The starting design is a 67-residue minibinder that lays its first and third helices against a largely helical face of a nitroreductase from Mycobacteriales.

Target: MSPLSQESTKPSADSPPESLPHRTLRELVESRWSCREFLPREVPPAEIERVLDVARLTPSWCNTQPWHVDVVSGGATEGLRDALRAAIADGPAQNPDIEFPAAYEGVYQERRRESGLQLYASLGIEKSDRAGSARQMLRNFDFFGAPHVAIVTTEAALGPYGAVDCGLFVGNFILAAHELGIATVPQAALATQSPVIREYLGLKPERQVVVGISFGYPDGDAPVNAYRTSRQSIAEVATFHR

Starting binder: MESFEKLSDEEVIRVAAQYGRQVYKRYPGDPEPIAMLKDYGVTSPDDLTDDQQQDLLYEVALAALNS

The two are predicted to dock like this:
């Protein structure tokens, strides 16, 4: 196991610029969270390209690489916010390109509820706080203040395995961003408005919106960024056969 | 539309309530909203009082707002 405690405290005159300590895969996965409060500062294009340079190495079924990413920045981010806000204000149907579950039952209902309660607890939002609840829900559609969103699409002809491959891509995107100090939040909620996103970006009919990833630099002092969701034990996720 | 953060409390509640109604219409099979409507004695969110609609909205928002 590589130690994480090795770090440079001084640059030398004859060496490259000071580098950050190396983090292990375990440390990246453990420390990553879904960020719901971002600073307005944009991520430099070169750093976005570094994230994509890692994410593009993701394996896929038959190496088909079914993902395409539309990275939205600057005025284009505000334009997409405007389009989503207008659609949300008019009460459009939920119209995802890829079917959402019709219902969440049993343990999946319980886990979804637990996650939502942690979020509201972090913000002090009680059931009687109608305005607080409403504002938190609608922050999905302003990207939680993030200056960027990456819209991930798949090829419809590849069916469910195209989306599985995109999930691998999203995982690597998130960890690559985290390694560079860039926070993310993958949002299935954006996919509910696939027609709005398609029109804004000019997506071809065969491209199905999988998820949007809002990203930027985190507001590290925001309480909404402090909680972490639970994980099942190995015994709960795996059965070994001999 | 301009930023939701610039909306008054009254307006943001109205926008969120409309969104919650559309979520329920699309996904009426979720157990928590179904139980709420049954407890209120109605079969549609349209038949709820304003306070009951806000309770439903909160539960729909809680159920839908995960990452």
């Amino acid at each position: 196991m590589s130690p994480l405690s090795q770090e440079s405290t001084k640059p030398s005159a004859d060496s490259p610029p000071e580098s950050l300590p190396h983090r292990t895969l375990r440390e990246l996965v453990e420390s990553r969270w879904s960020c719901r409060e971002f600073l307005p500062r944009e991520v430099p294009p070169a750093e976005i390209e570094r994230v994509l340079d890692v994410a593009r190495l993701t394996p896929s079924w038959c190496n088909t690489q079914p993902w395409h990413v539309d990275v939205v920045s600057g005025g284009a981010t505000e334009g997409l916010r405007d389009a989503l806000r207008a659609a949300i204000a008019d009460g459009p149907a939920q119209n995802p390109d890829i079917e959402f579950p019709a219902a969440y039952e049993g343990v999946y209902q319980e886990r979804r509820r637990e996650s939502g309660l942690q979020l509201y607890a972090s913000l002090g939002i009680e059931k009687s706080d109608r305005a607080g609840s409403a504002r938190q829900m609608l922050r999905n559609f302003d990207f939680f203040g993030a200056p960027h969103v990456a819209i991930v699409t798949t090829e419809a002809a590849l069916g469910p395995y195209g989306a599985v491959d995109c999930g691998l891509f999203v995982g690597n995107f998130i960890l690559a961003a985290h390694e560079l100090g860039i926070a993310t939040v993958p949002q299935a909620a954006l996919a509910t408005q696939s027609p709005v996103i398609r029109e804004y970006l000019g997506l071809k009919p065969e491209r199905q919106v999988v998820v949007g990833i809002s990203f930027g630099y985190p507001d590290g002092d925001a309480p909404v960024n402090a909680y972490r969701t639970s994980r099942q034990s190995i015994a709960e996720v795996a059965t070994f056969h001999r | 539309m301009e930023s939701f953060e610039k909306l008054s409390d009254e307006e943001v509640i109205r926008v969120a309530a409309q969104y919650g109604r559309q979520v329920y219409k699309r996904y009426p099979g979720d157990p928590e909203p179904i139980a709420m409507l049954k407890d209120y004695g109605v079969t549609s969110p349209d038949d709820l009082t304003d306070d009951q609609q806000q309770d439903l909205l909160y539960e729909v928002a809680l159920a839908a707002l995960n990452s």

Structures and outcomes here are all computed predictions, not measurements. Along the binder's first helix, Val12, Val15 and Ala16 cover target Ala134 and Leu138, while Tyr19 sits among target Ile88, Met137 and Phe141 and hydrogen-bonds to Gln94. Around this nonpolar patch, binder Asp9, Asp30, Asp55 and Glu59 pair with target Arg135, Arg112, Arg130 and Arg113, respectively. Each mutant is built on the running best, initially this design, and any residue numbered above 67 is the target's.

With p.Val15Ile+p.Tyr19Phe applied, binding is presumably maintained. In the first helix, Ile15 reaches beyond target Leu138 to Ile88 and Ala89. Phe19 gives up the hydrogen bond to Gln94 but keeps the ring's other contacts, suggesting that the hydroxyl is dispensable. The starting design stays.

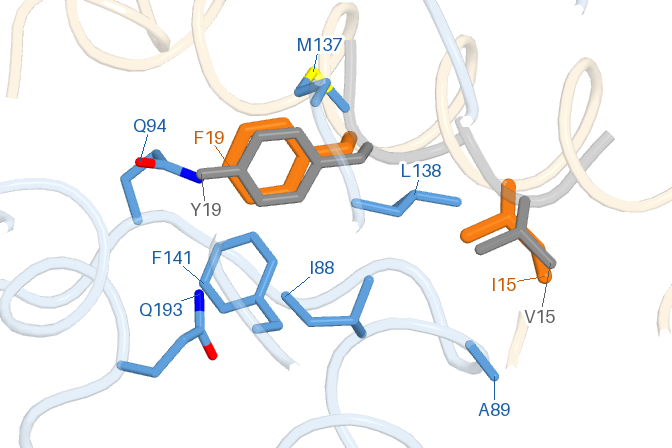
Close-up of p.Val15Ile+p.Tyr19Phe near target Ile88, Gln94 and Leu138, with old side chains gray, new ones orange and target residues blue. Throughout, dashed lines are the polar contacts of just the one model drawn; the description keeps to bonds found in a majority of the models.

The mutations p.Glu5Asp+p.Tyr19Phe presumably leave the binder on par with the running best. Asp5, in the N-terminal loop, adds a backbone hydrogen bond to target Arg135 but still puts a negative charge near Asp142. Phe19 again preserves the ring contacts. Neither is carried forward.

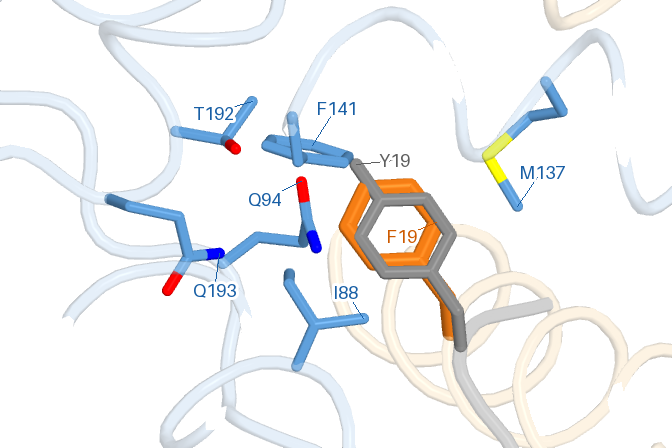
Close-up of p.Tyr19Phe with target Ile88, Gln94, Met137 and Phe141.

For p.Tyr19Met+p.Gln54Asn, the predicted interface is likely worse than the running best's. Met19 still meets target Ile88, Met137 and Phe141 but loses Gln94 altogether, and the shorter Asn54 in the third helix only grazes Arg130. A flexible chain may be a poor substitute for a flat ring, though either mutation could be responsible.

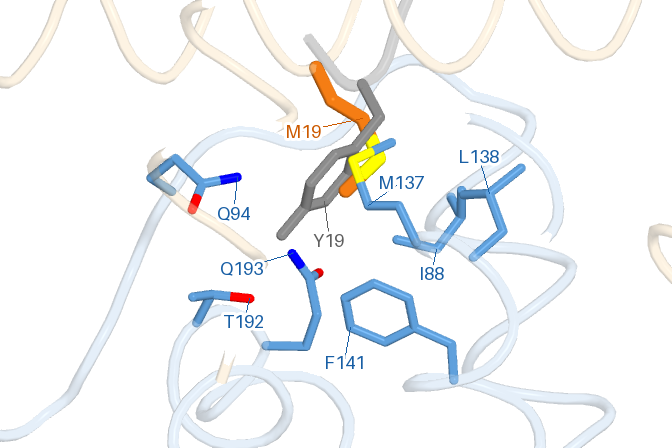
Close-up of p.Tyr19Met with target Ile88, Gln94, Met137 and Phe141.

With p.Tyr19Thr+p.Asp55Trp in place, the binder is predicted to bind less well. Thr19 trades all the tyrosine's partners for target Pro92. Trp55, in the third helix, lies against Arg130 but cannot form the aspartate's salt bridge, and nearby binder Tyr58 loses Tyr120 and Lys127. Both the lost packing and the lost charge pair may contribute.

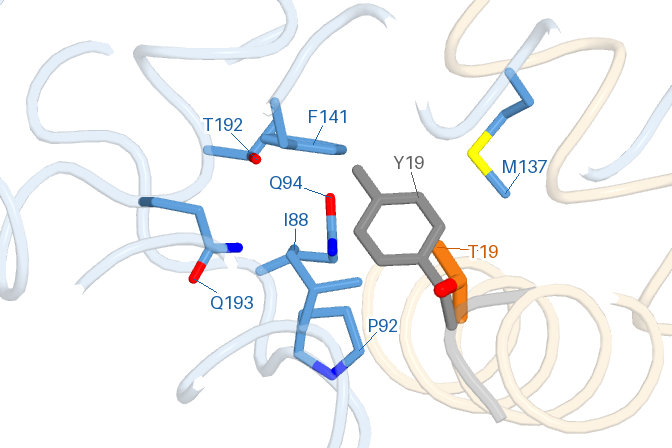
Close-up of p.Tyr19Thr with target Ile88, Pro92, Met137 and Phe141.

The mutant p.Tyr27Arg+p.Glu59Phe gives a large loss of predicted affinity. The pose shifts, and Arg27, in the loop after the first helix, hydrogen-bonds to target Asn95 where the tyrosine lay against Gln94 and Phe100. Phe59, in the third helix, touches Arg113 and makes a backbone hydrogen bond to Arg112, but the salt bridge is gone. Binder Tyr19 and Arg26 also lose their hydrogen bonds to Gln94, so the disruption spreads beyond the mutated sites.

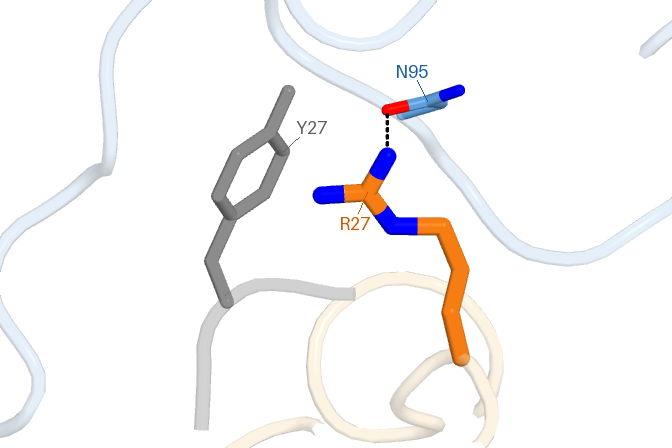
Close-up of p.Tyr27Arg with target Asn95, the old binder laid onto the new pose.

Next, p.Val12Gln+p.Asp30Lys is predicted to bind more weakly than the running best. Gln12 leaves target Ala134 and Arg135 for Leu138. Just before the second helix, Asp30 had paired with Arg112 and hydrogen-bonded to the Tyr104 backbone; Lys30 does neither and brings a positive charge up to the arginine. Repulsion is a reasonable explanation, although the polar residue at 12 may also hurt.

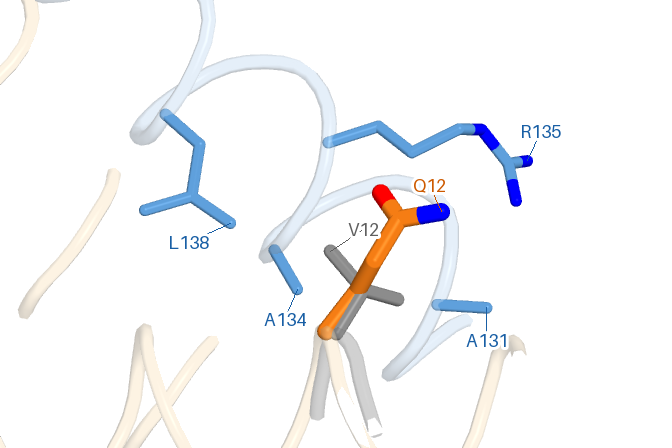
Close-up of p.Val12Gln with target Ala131, Ala134, Arg135 and Leu138.

With p.Val12Glu+p.Tyr19Thr applied, binding is presumably much reduced. Glu12 gains a salt bridge to target Arg135 and touches Leu138, but loses Ala134. Of the tyrosine's partners, Thr19 keeps only Met137, while picking up Pro92. The new charge pair apparently cannot compensate for making two positions on the helix's nonpolar face more polar and one much smaller.

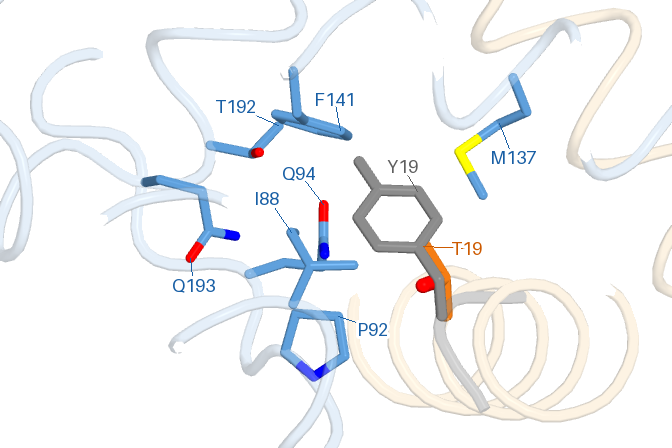
Close-up of p.Tyr19Thr with target Ile88, Pro92, Met137 and Phe141.

As a binder, p.Ser3Gln+p.Gln18His is presumably inferior to the running best. Gln3, near the N-terminus, rests against target Arg85, which the serine only brushed. His18, in the first helix, hydrogen-bonds to the backbone of Gly91, which the glutamine simply touched. These look like gains, so the contacts do not explain the result.

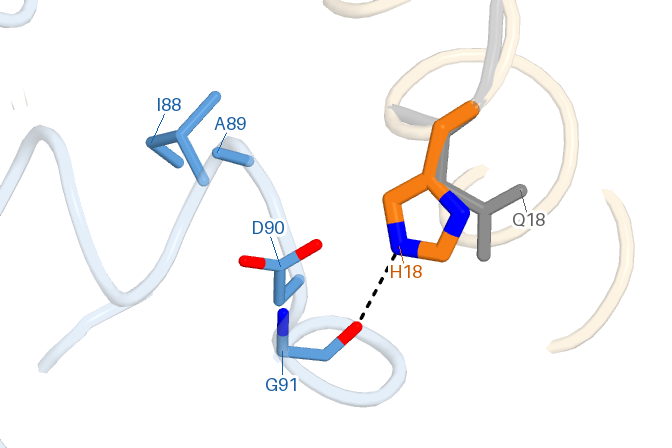
Close-up of p.Gln18His with target Ile88, Ala89, Asp90 and Gly91.

The interface predicted for p.Glu2Gln+p.Asp9Ile is likely poorer than the running best's. Position 2 stays at the fringe of target Arg85. Ile9, at the start of the first helix, keeps Ala131 but forfeits the salt bridge to Arg135, a plausible cost. Far along the chain, binder Asn66 also lets go of Arg112.

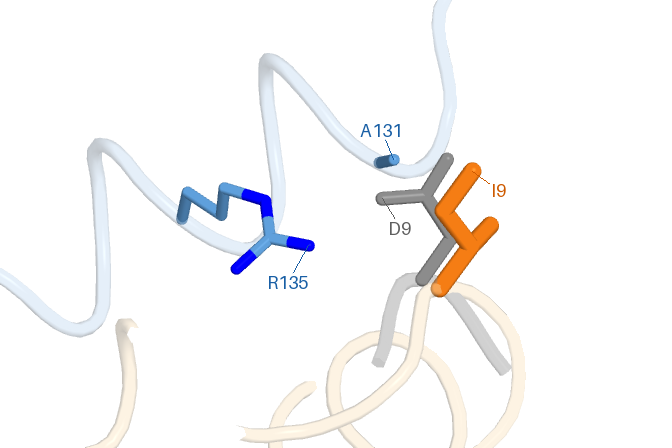
Close-up of p.Asp9Ile with target Ala131 and Arg135.

Carrying p.Tyr19Val+p.Glu59Ala, the binder is expected to bind the target worse. Val19 touches only target Pro92 and Met137, so nonpolar character alone does not reproduce the ring's reach. Ala59 loses the salt bridge to Arg113 and finds no lasting contact. Either loss could matter.

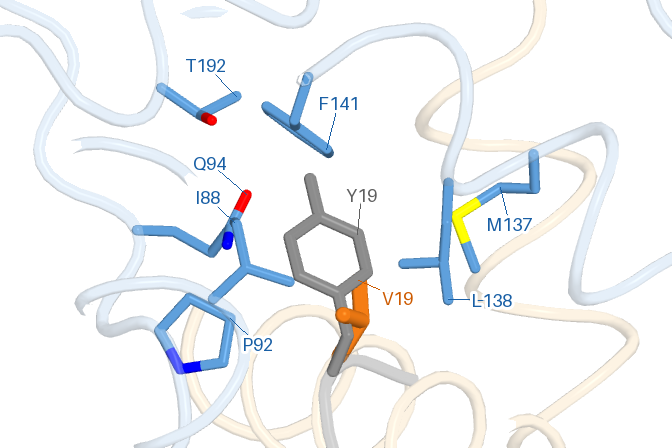
Close-up of p.Tyr19Val with target Ile88, Pro92, Met137 and Phe141.

For p.Phe4Glu+p.Leu62Arg, predicted affinity is about level. In the N-terminal loop, Glu4 abandons target Ile88 and Leu138 and hardly reaches Arg85. Just past the third helix, Arg62 keeps Tyr120 and exchanges Arg113, Gly116 and Leu117 for Met137. Binder Val15 picks up Ile88 and Ala89, perhaps compensating, but the tolerance suggests that neither original side chain is essential. The running best is unchanged.

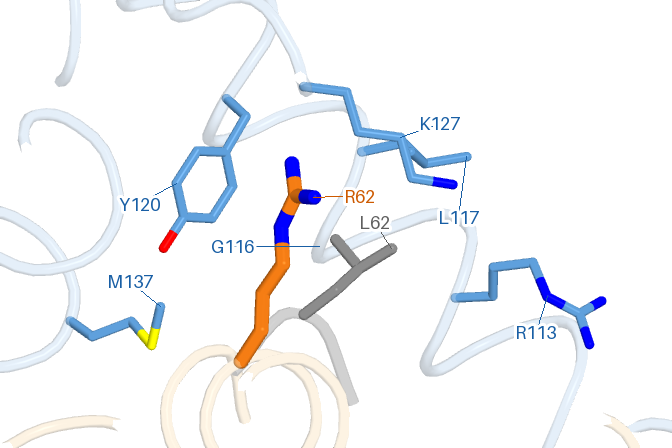
Close-up of p.Leu62Arg with target Arg113, Leu117, Tyr120 and Met137.

The mutant p.Val15Asn+p.Gln54Ala is expected to bind more weakly than the running best. Asn15 only skims target Ile88, Ala89 and Leu138, whereas Ala54 still touches Arg130. An amide seems ill suited to a nonpolar patch that accepted valine and isoleucine, though shortening residue 54 may share the blame.

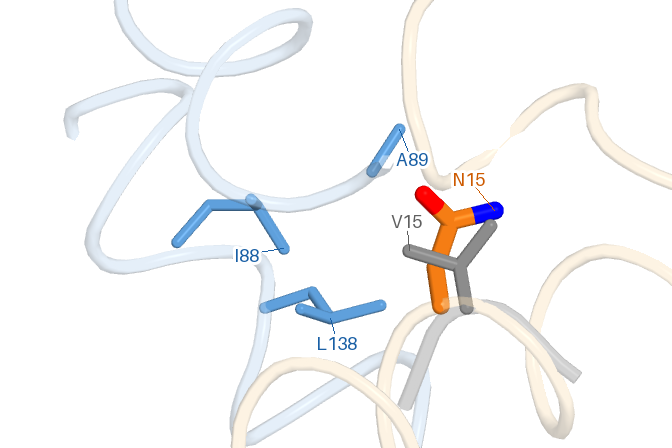
Close-up of p.Val15Asn with target Ile88, Ala89 and Leu138.

With p.Gln22Asn+p.Leu65Phe applied, binding is presumably little changed. Asn22, in the first helix, replaces packing against target Pro92 with hydrogen bonds to the Gly91 and Pro92 backbone. Phe65, in the C-terminal tail, keeps Met137 but loses Tyr120 and Gln136. Gains and losses may cancel, and neither mutation is kept.

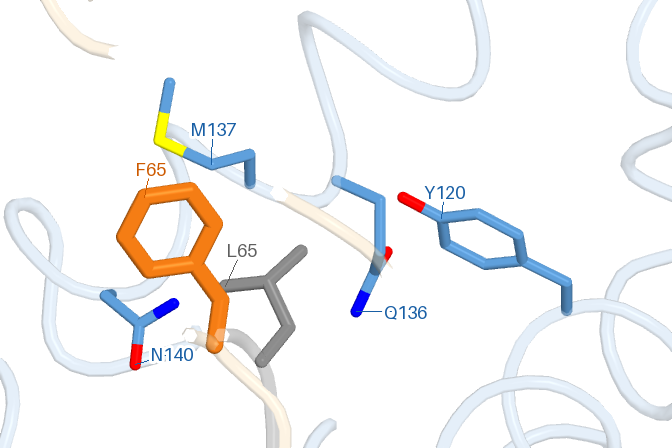
Close-up of p.Leu65Phe with target Tyr120, Gln136, Met137 and Asn140.

The pair p.Thr43Ser+p.Ala61Gly presumably makes the binder far superior to the running best, and is carried forward. Position 43, a loop residue, has no stable target contact before or after. At the end of the third helix, Ala61 lay against target Met137, while Gly61 sits loosely near Arg112, Arg113 and Gly116. The surrounding segment rearranges: binder Glu59 now pairs with Lys127 as well as Arg113, and Asn66 lies near Ala188. Glycine's backbone freedom may permit this new seating, but neither mutation is tested alone.

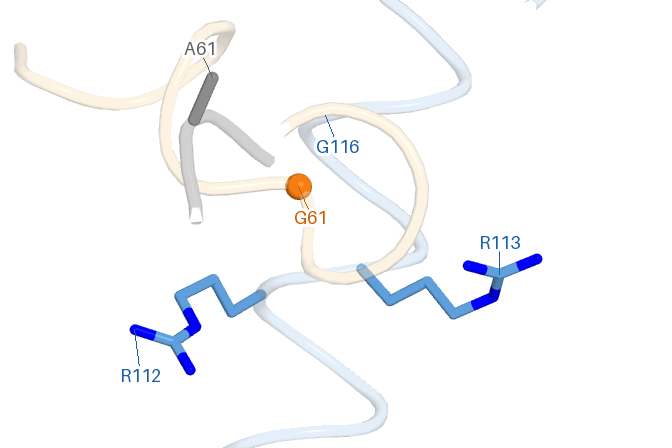
Close-up of p.Ala61Gly with target Arg112, Arg113 and Gly116, the old binder laid onto the new pose.

On this background, the predicted interface for p.Val12Asp+p.Val60Ser is likely worse than the running best's. Asp12 forms a salt bridge with target Arg135 but loses Ala131 and Ala134. In the third helix, Ser60 moves its backbone hydrogen bond from Gln109 to Arg112. Like glutamine and glutamate, aspartate at 12 gives up Ala134, suggesting that this site prefers a compact nonpolar group.

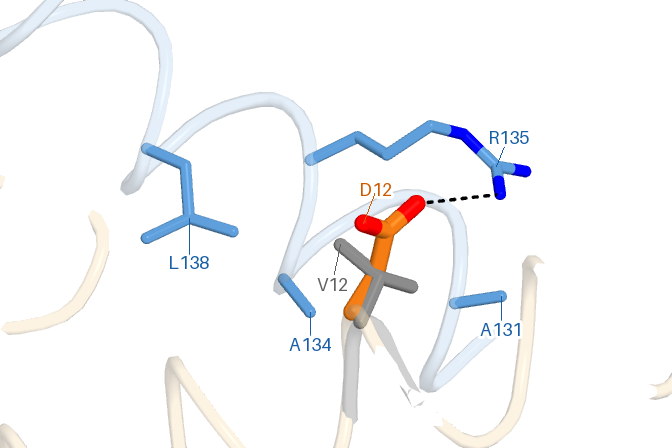
Close-up of p.Val12Asp with target Ala131, Ala134, Arg135 and Leu138.

With p.Gly29Lys+p.Glu59Asp in place, the binder is predicted to bind about the same. Loop residue 29 remains on the margin of target Ala102 and Ala103. Asp59 loses the salt bridge to Arg113 but retains its backbone hydrogen bond there and the charge pair with Lys127, so one basic partner may suffice in this arrangement. The running best stands.

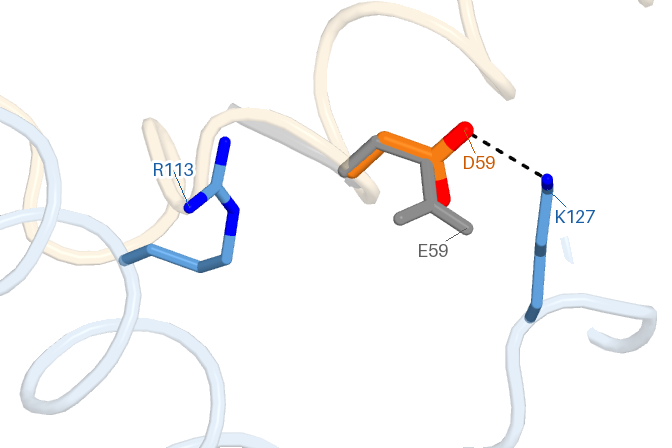
Close-up of p.Glu59Asp with target Arg113 and Lys127.

The mutant p.Asn66Ser+p.Ser67Phe gives a gain in predicted affinity and becomes the running best. Previously, Asn66 just brushed target Ala188 and the terminal serine had no settled contact. Now Ser66 hydrogen-bonds to target Arg36 and rests against Gln187. Phe67 lies against Pro186 and Val211, its backbone hydrogen-bonding to target Ser34 and Pro186, while binder Leu65 pairs backbone to backbone with Ala188. Anchoring a loose tail along a target strand probably explains the gain, though the two contributions cannot be separated.

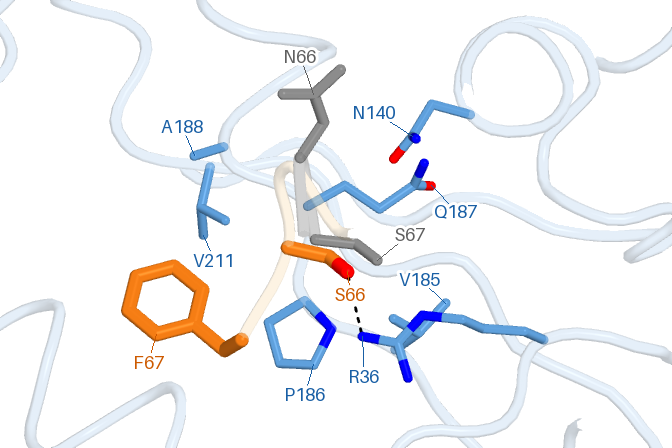
Close-up of p.Asn66Ser+p.Ser67Phe with target Arg36, Pro186, Gln187 and Val211, the old binder laid onto the new pose.

The best design overall carries p.Thr43Ser+p.Ala61Gly+p.Asn66Ser+p.Ser67Phe. It is predicted to bind far better than the start, with a confidently modelled interface.

Final binder: MESFEKLSDEEVIRVAAQYGRQVYKRYPGDPEPIAMLKDYGVSSPDDLTDDQQQDLLYEVGLAALSF

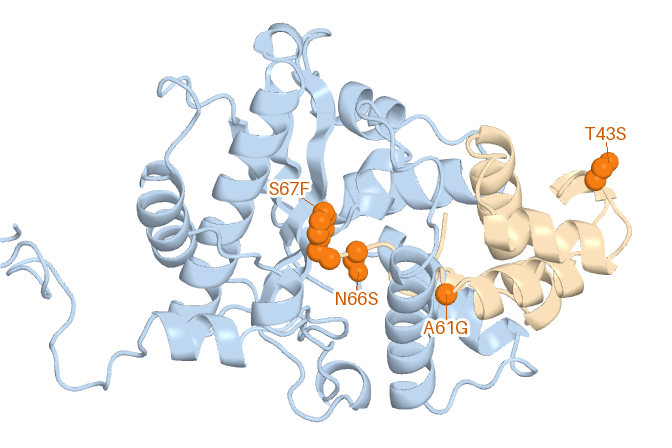
The whole final complex, with the target pale blue, the binder pale orange and side chains that differ from the start as orange spheres.

The predictions favor a nonpolar face on the binder's first helix, bearing in mind that mutations always come in pairs. Position 19 appears to need an aromatic ring against target Ile88, Gln94, Met137 and Phe141, and phenylalanine serves about as well as tyrosine. Valine suits position 12, beside Ala134, and valine or isoleucine suits position 15, beside Leu138.

Around that core, the predictions favor acids at binder positions 9, 30, 55 and 59, facing target Arg135, Arg112, Arg130 and Arg113 or Lys127, along with the original Tyr27 and Gln54. At the C-terminus they favor a tail that reaches the target's Pro186 strand, as seen with Gly61 (introduced alongside Ser43), a small polar residue at 66 and an aromatic at 67. Binder positions 4, 22, 29 and 62 look more forgiving.

What the predictions disfavor is a small or flexible side chain at 19, a polar one at 12 or 15, a positive charge facing target Arg112, and nonpolar replacements for the flanking acids. A new salt bridge from position 12 does not appear to repay the packing it displaces.